# Nanobody variants against PurS

The target is the bacterial phosphoribosylformylglycinamidine synthase subunit PurS.

Target sequence: MPRVVVDVMPKPEILDPQGKAVQGALPRLGFSGVLDVRQGKRFELEVAEVSDAVLADVHRMAETLLSNPVIESFTVRVEDGQPA

Starting nanobody, numbered sequentially rather than by an antibody scheme: QVQLVETGGGLVQPGGSLRLSCTASGLTYGFLVENWVRQAPGKGLEWLSGIIIIDNGIYYADSVKGRFTISRDNAKNTLYLQMNSLQPDDTAVYFCAKSLEYDKDRPFAIDNIDYWGQGTQVTVSS

All structures here are computed, so every effect on binding is a prediction, not a measurement.

## CDR1 side chains

Is L32W affinity-enhancing, affinity-reducing or affinity-neutral?

Prediction: Affinity-reducing. Binder Leu32 nestles against target Leu55, Val76, Arg77 and Val78, where a helix meets a strand. With tryptophan, the binder cannot be placed reliably, perhaps because the ring is too bulky. The starting design remains the parent, the best design so far, from which each mutant is made.

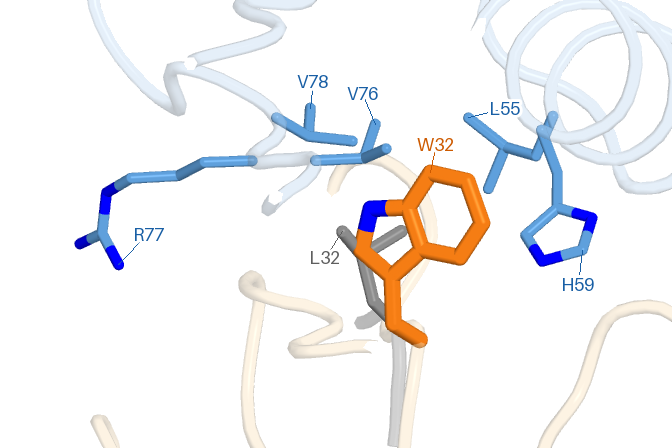
L32W beside target Leu55, Val76 and Val78, with the old side chain gray, the new one orange and target residues blue. Throughout, dashed lines are the polar contacts of just the one model drawn; a bond that most other predictions lack is treated as absent in the text.

Does the binder bind the target better with Y29M?

Prediction: No, about the same. Binder Tyr29 only grazes target Val50, whereas methionine lies against Val78, Glu79 and Asp80. The contacts do not explain why this added packing brings no gain. The parent stays.

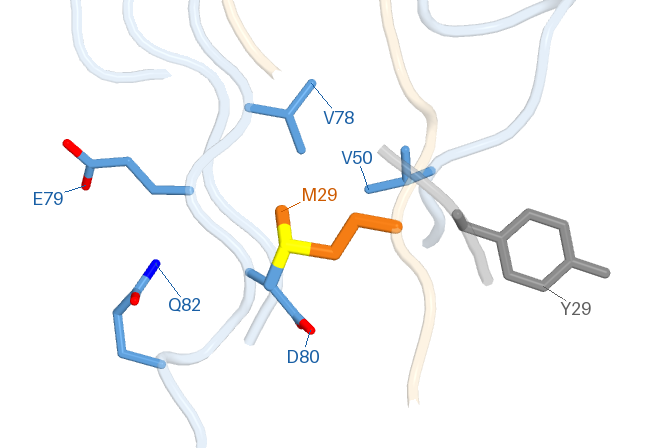
Y29M with target Val50, Val78, Glu79 and Asp80.

What does L32D do to binding?

Prediction: It impairs binding. Leucine's fit against target Leu55, Val76, Arg77 and Val78 gives way to an uncertain binding mode. Burying a charge on this largely nonpolar patch is probably costly, and the binder keeps Leu32.

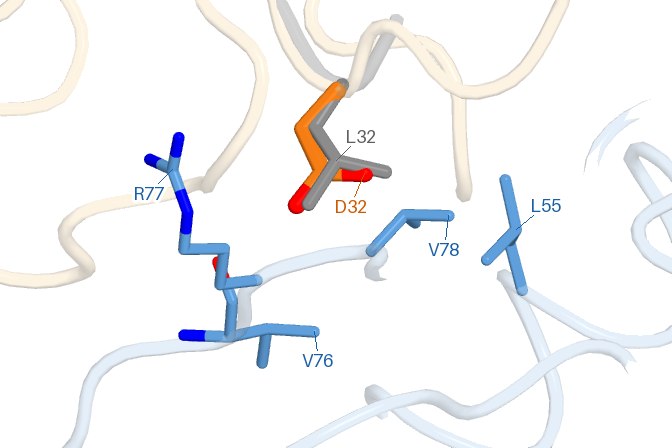
L32D laid onto the parent's pose, with target Leu55, Val76, Arg77 and Val78.

## CDR2 and the target helix

Does I54W make this nanobody a weaker binder?

Prediction: No, a stronger one. Binder Ile54 touches target Leu55, His59 and Val76. Tryptophan exchanges the Leu55 contact for Ala56, keeps the others and hydrogen-bonds to His59. Its indole ring offers both a broad face and an NH donor, which may suit this partly polar site. This mutant becomes the parent.

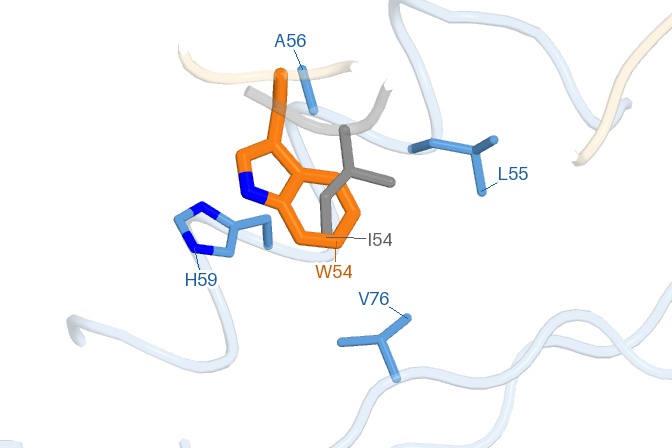
I54W with target Leu55, Ala56, His59 and Val76.

## CDR3 along the target strand

Does D103N count as affinity-enhancing, affinity-reducing or affinity-neutral?

Prediction: Affinity-neutral. Binder Asp103 and its uncharged counterpart asparagine both rest on target Thr75, suggesting that the charge matters little here. The change is not kept.

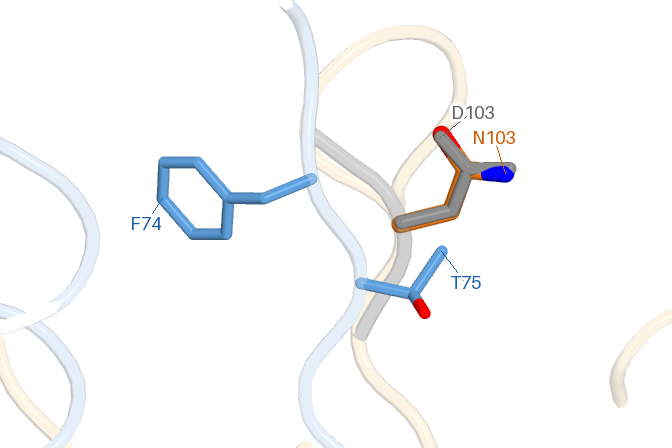
D103N with target Phe74 and Thr75.

Is binding better with Y102N?

Prediction: No, far worse. Binder Tyr102 lies against target Phe74 and Val76, and its backbone hydrogen-bonds to that of Val76. The asparagine mutant has no dependable placement, possibly because a small polar group cannot replace the ring's packing. Tyr102 stays.

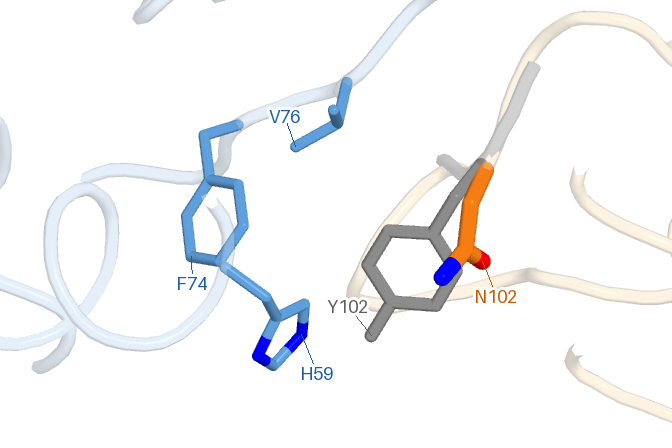
Y102N with target His59, Phe74 and Val76.

## CDR1 and the target loops

How does Y29T affect binding?

Prediction: It enhances binding. In the current parent, Tyr29 leans on target Val50 and Gln82. Threonine instead hydrogen-bonds to the Val50 backbone, while its own backbone bonds to that of Gln82. A small polar residue may let CDR1 settle closer to these loops. Y29T joins I54W in the parent.

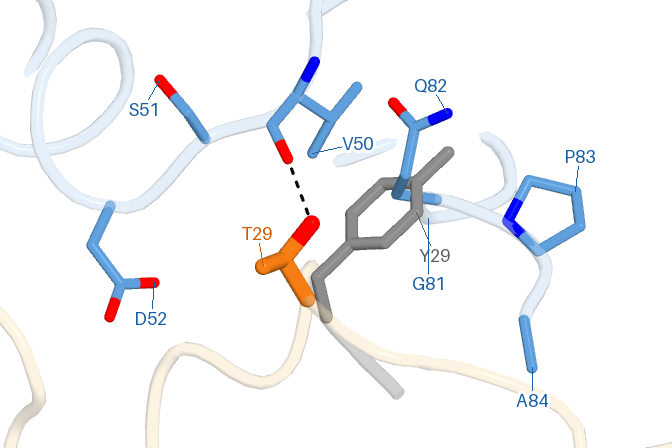
Y29T with target Val50, Ser51 and Gln82.

## CDR3 around target Arg77

Does D114W weaken the binder's hold on the target?

Prediction: Yes, it is weaker. Binder Asp114 forms a salt bridge with target Arg77. Tryptophan touches the arginine but cannot pair with its charge, and the bridge from binder Glu101 to Arg77 disappears too. Losing this charge pairing probably explains the decline, and the parent is unchanged.

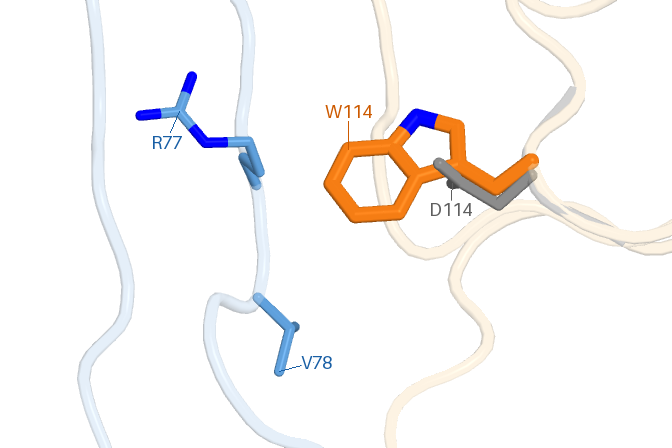
D114W with target Arg77 and Val78.

Which describes E101Y: affinity-enhancing, affinity-reducing or affinity-neutral?

Prediction: Affinity-enhancing. Binder Glu101 lies against target Arg77 and forms a salt bridge with it. Tyrosine gives up the bridge but spans both Thr75 and Arg77. With binder Asp114 still available to pair with the arginine, broader packing may be worth more than another charge. The change is carried forward.

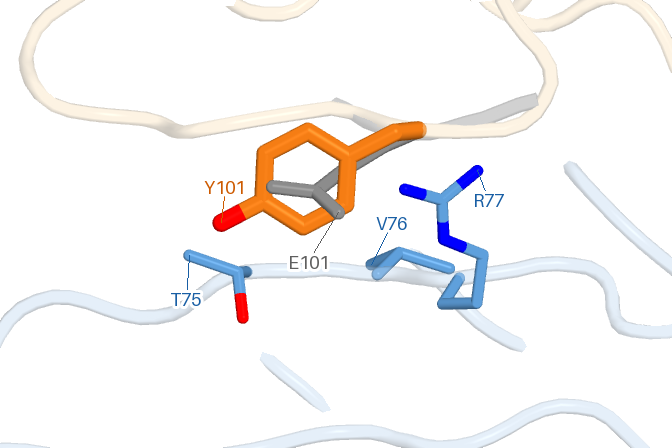
E101Y with target Thr75, Val76 and Arg77.

## CDR1 and CDR2 across the loops and helix

Does the nanobody bind better with L27F?

Prediction: No, worse. Binder Leu27 sits against target Gly81 and Gln82, whereas phenylalanine meets Pro83. Hydrogen bonds from binder Gly26 and Thr28 to the target backbone at Ala84 and Gln82 are lost, suggesting that the ring pushes these segments out of alignment. Leu27 is retained.

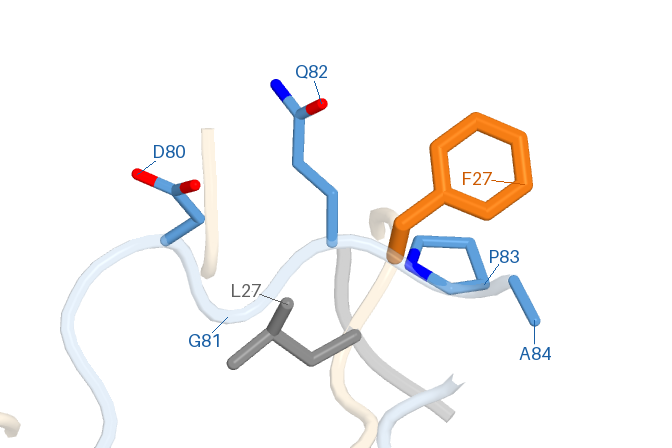
L27F with target Gly81, Gln82, Pro83 and Ala84.

What effect does W54Y have on binding?

Prediction: It greatly impairs binding. Tyrosine still touches target Ala56 and His59 but lacks tryptophan's Val76 contact and His59 hydrogen bond. Although binder Tyr102 gains contact with His59, CDR1 loses backbone bonds to target Gln82 and Ala84, along with Leu27's packing against Gln82. The smaller ring may shift how the whole binder sits. The parent keeps Trp54.

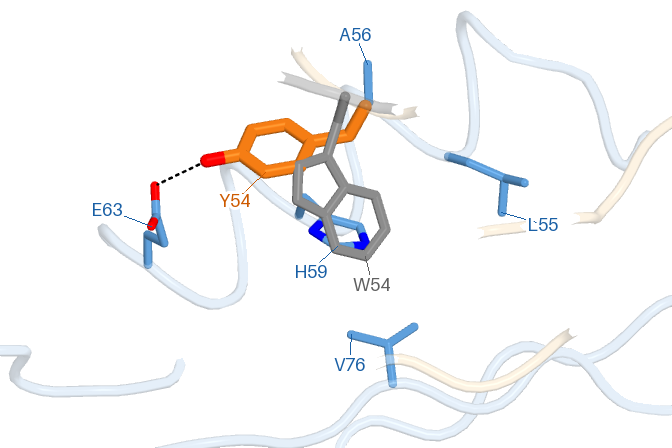
W54Y with target Ala56, His59 and Val76.

Does T29N make the nanobody a weaker binder?

Prediction: No, binding is essentially unchanged. Binder Thr29 hydrogen-bonds to the backbone of target Val50 and, in this parent, touches Ser51. Asparagine instead bonds to target Asp52 and rests on Gln82. Both keep the backbone bond with Gln82, so the side-chain partners seem interchangeable. Thr29 stays.

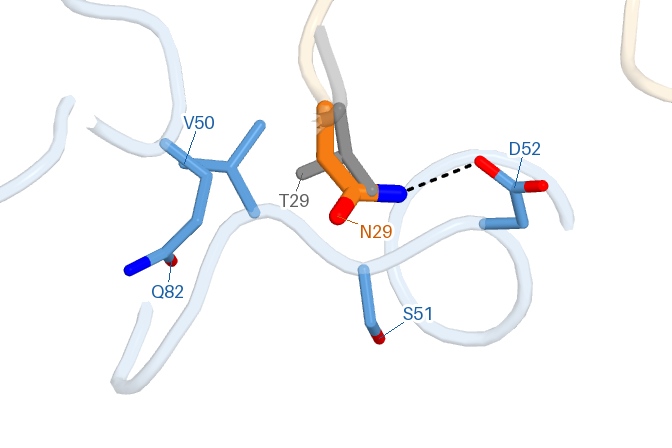
T29N with target Val50, Ser51, Asp52 and Gln82.

## The base of CDR3

Is D114I affinity-enhancing, affinity-reducing or affinity-neutral?

Prediction: Strongly affinity-reducing. Isoleucine removes the salt bridge from binder Asp114 to target Arg77 and finds no lasting contact of its own. With Tyr101 now in the parent, the arginine presumably loses its remaining acidic partner. The change is dropped.

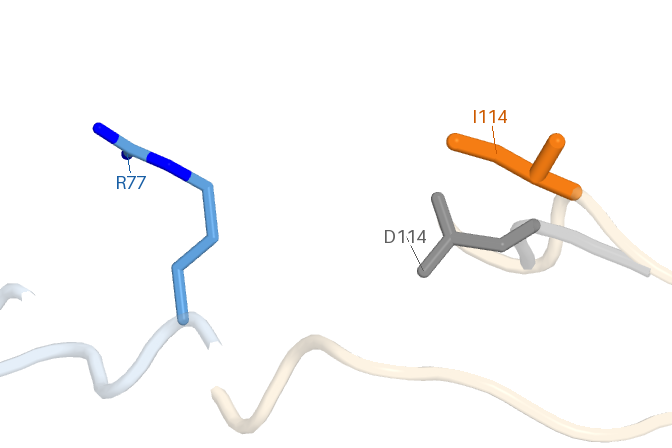
D114I with target Arg77.

## The target helix and its neighbouring loop

Does the binder hold the target better with W54L?

Prediction: No, worse. Leucine touches target Leu55, His59 and Val76, as isoleucine does, without tryptophan's Ala56 contact or His59 hydrogen bond. Binder Asp55 now meets His59, and framework Arg72 forms a salt bridge with target Asp52. These gains apparently fall short, as binder Gly26 also loses its bond to target Ala84, and binder Leu27 its contact with Gln82. Trp54 remains.

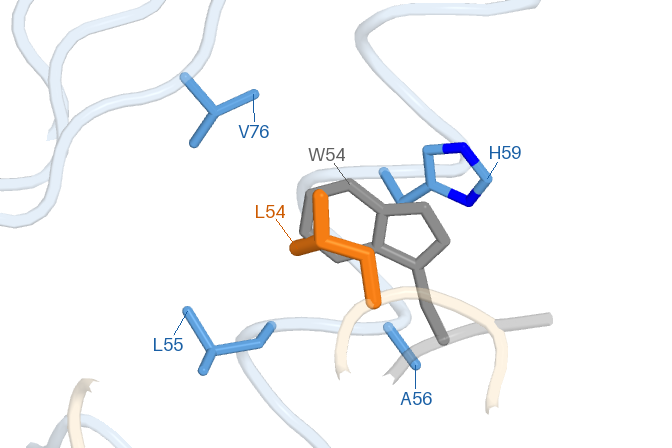
W54L with target Leu55, Ala56, His59 and Val76.

What does T29S do to binding?

Prediction: It leaves binding about the same. Serine preserves threonine's hydrogen bonds to the target backbone at Val50 and Gln82 but loses the Ser51 contact. Threonine's extra methyl group therefore seems to add little. The parent stays as it is.

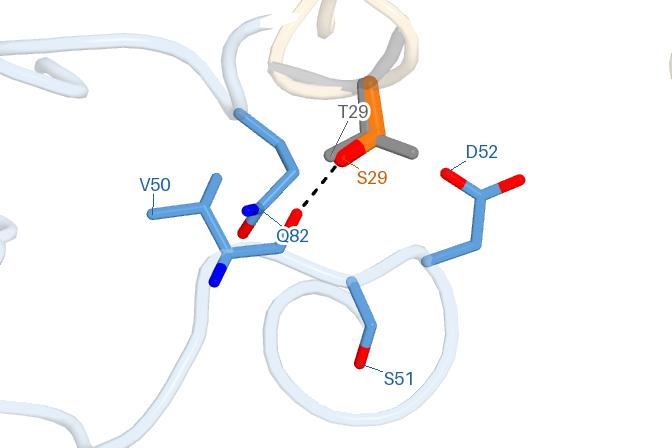
T29S with target Val50, Ser51 and Gln82.

## The CDR3 backbone

Is the nanobody a weaker binder with Y102P?

Prediction: Yes, far weaker. Binder Tyr102 covers target Phe74 and Val76 and pairs with the Val76 backbone, while the proline mutant yields no trustworthy arrangement. Proline lacks both an aromatic ring and a backbone NH, so it probably disrupts packing and strand pairing together. The change is not kept.

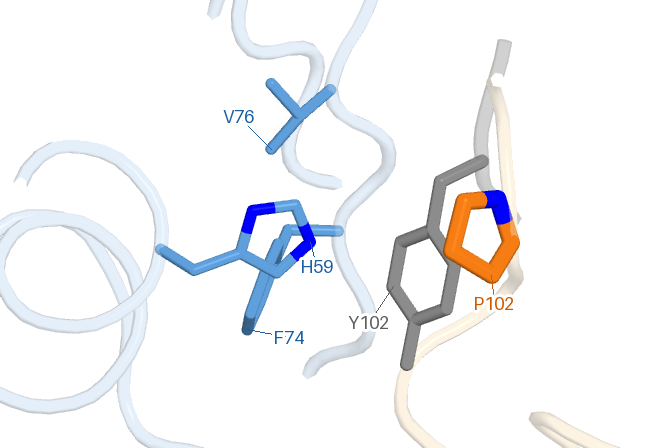
Y102P with target His59, Phe74 and Val76.

## The whole interface

The best design overall carries Y29T, I54W and E101Y. Its interface is modelled with confidence, and it is predicted to bind far better than the starting nanobody.

Final sequence: QVQLVETGGGLVQPGGSLRLSCTASGLTTGFLVENWVRQAPGKGLEWLSGIIIWDNGIYYADSVKGRFTISRDNAKNTLYLQMNSLQPDDTAVYFCAKSLYYDKDRPFAIDNIDYWGQGTQVTVSS

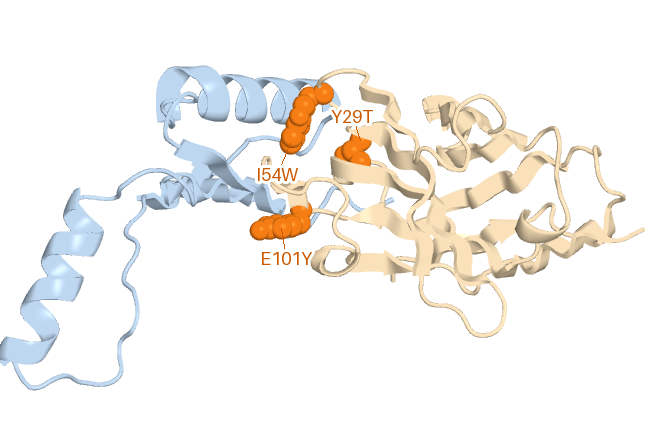
The final complex, with the target pale blue, the binder pale orange and the side chains changed by Y29T, I54W and E101Y as orange spheres.

The predictions favor a binder whose CDR3 backbone, at Leu100, Tyr102 and Lys104, pairs with the target strand at Val78, Val76 and Phe74. Along that strand they favor tyrosine rings at binder positions 101 and 102, and aspartate at 114 to meet target Arg77. Binder position 103 tolerates losing its charge.

Toward the helix and loops, the models favor a medium-sized nonpolar leucine at binder position 32, tryptophan at 54 against target His59, and a small polar residue at 29, whether threonine, serine or asparagine. Leucine at 27 appears to preserve CDR1's hydrogen bonds to the target's tail.

The binder changes they disfavor are tryptophan or aspartate at 32, phenylalanine at 27, smaller substitutes for Trp54, nonpolar replacements for Asp114, and asparagine or proline in place of Tyr102.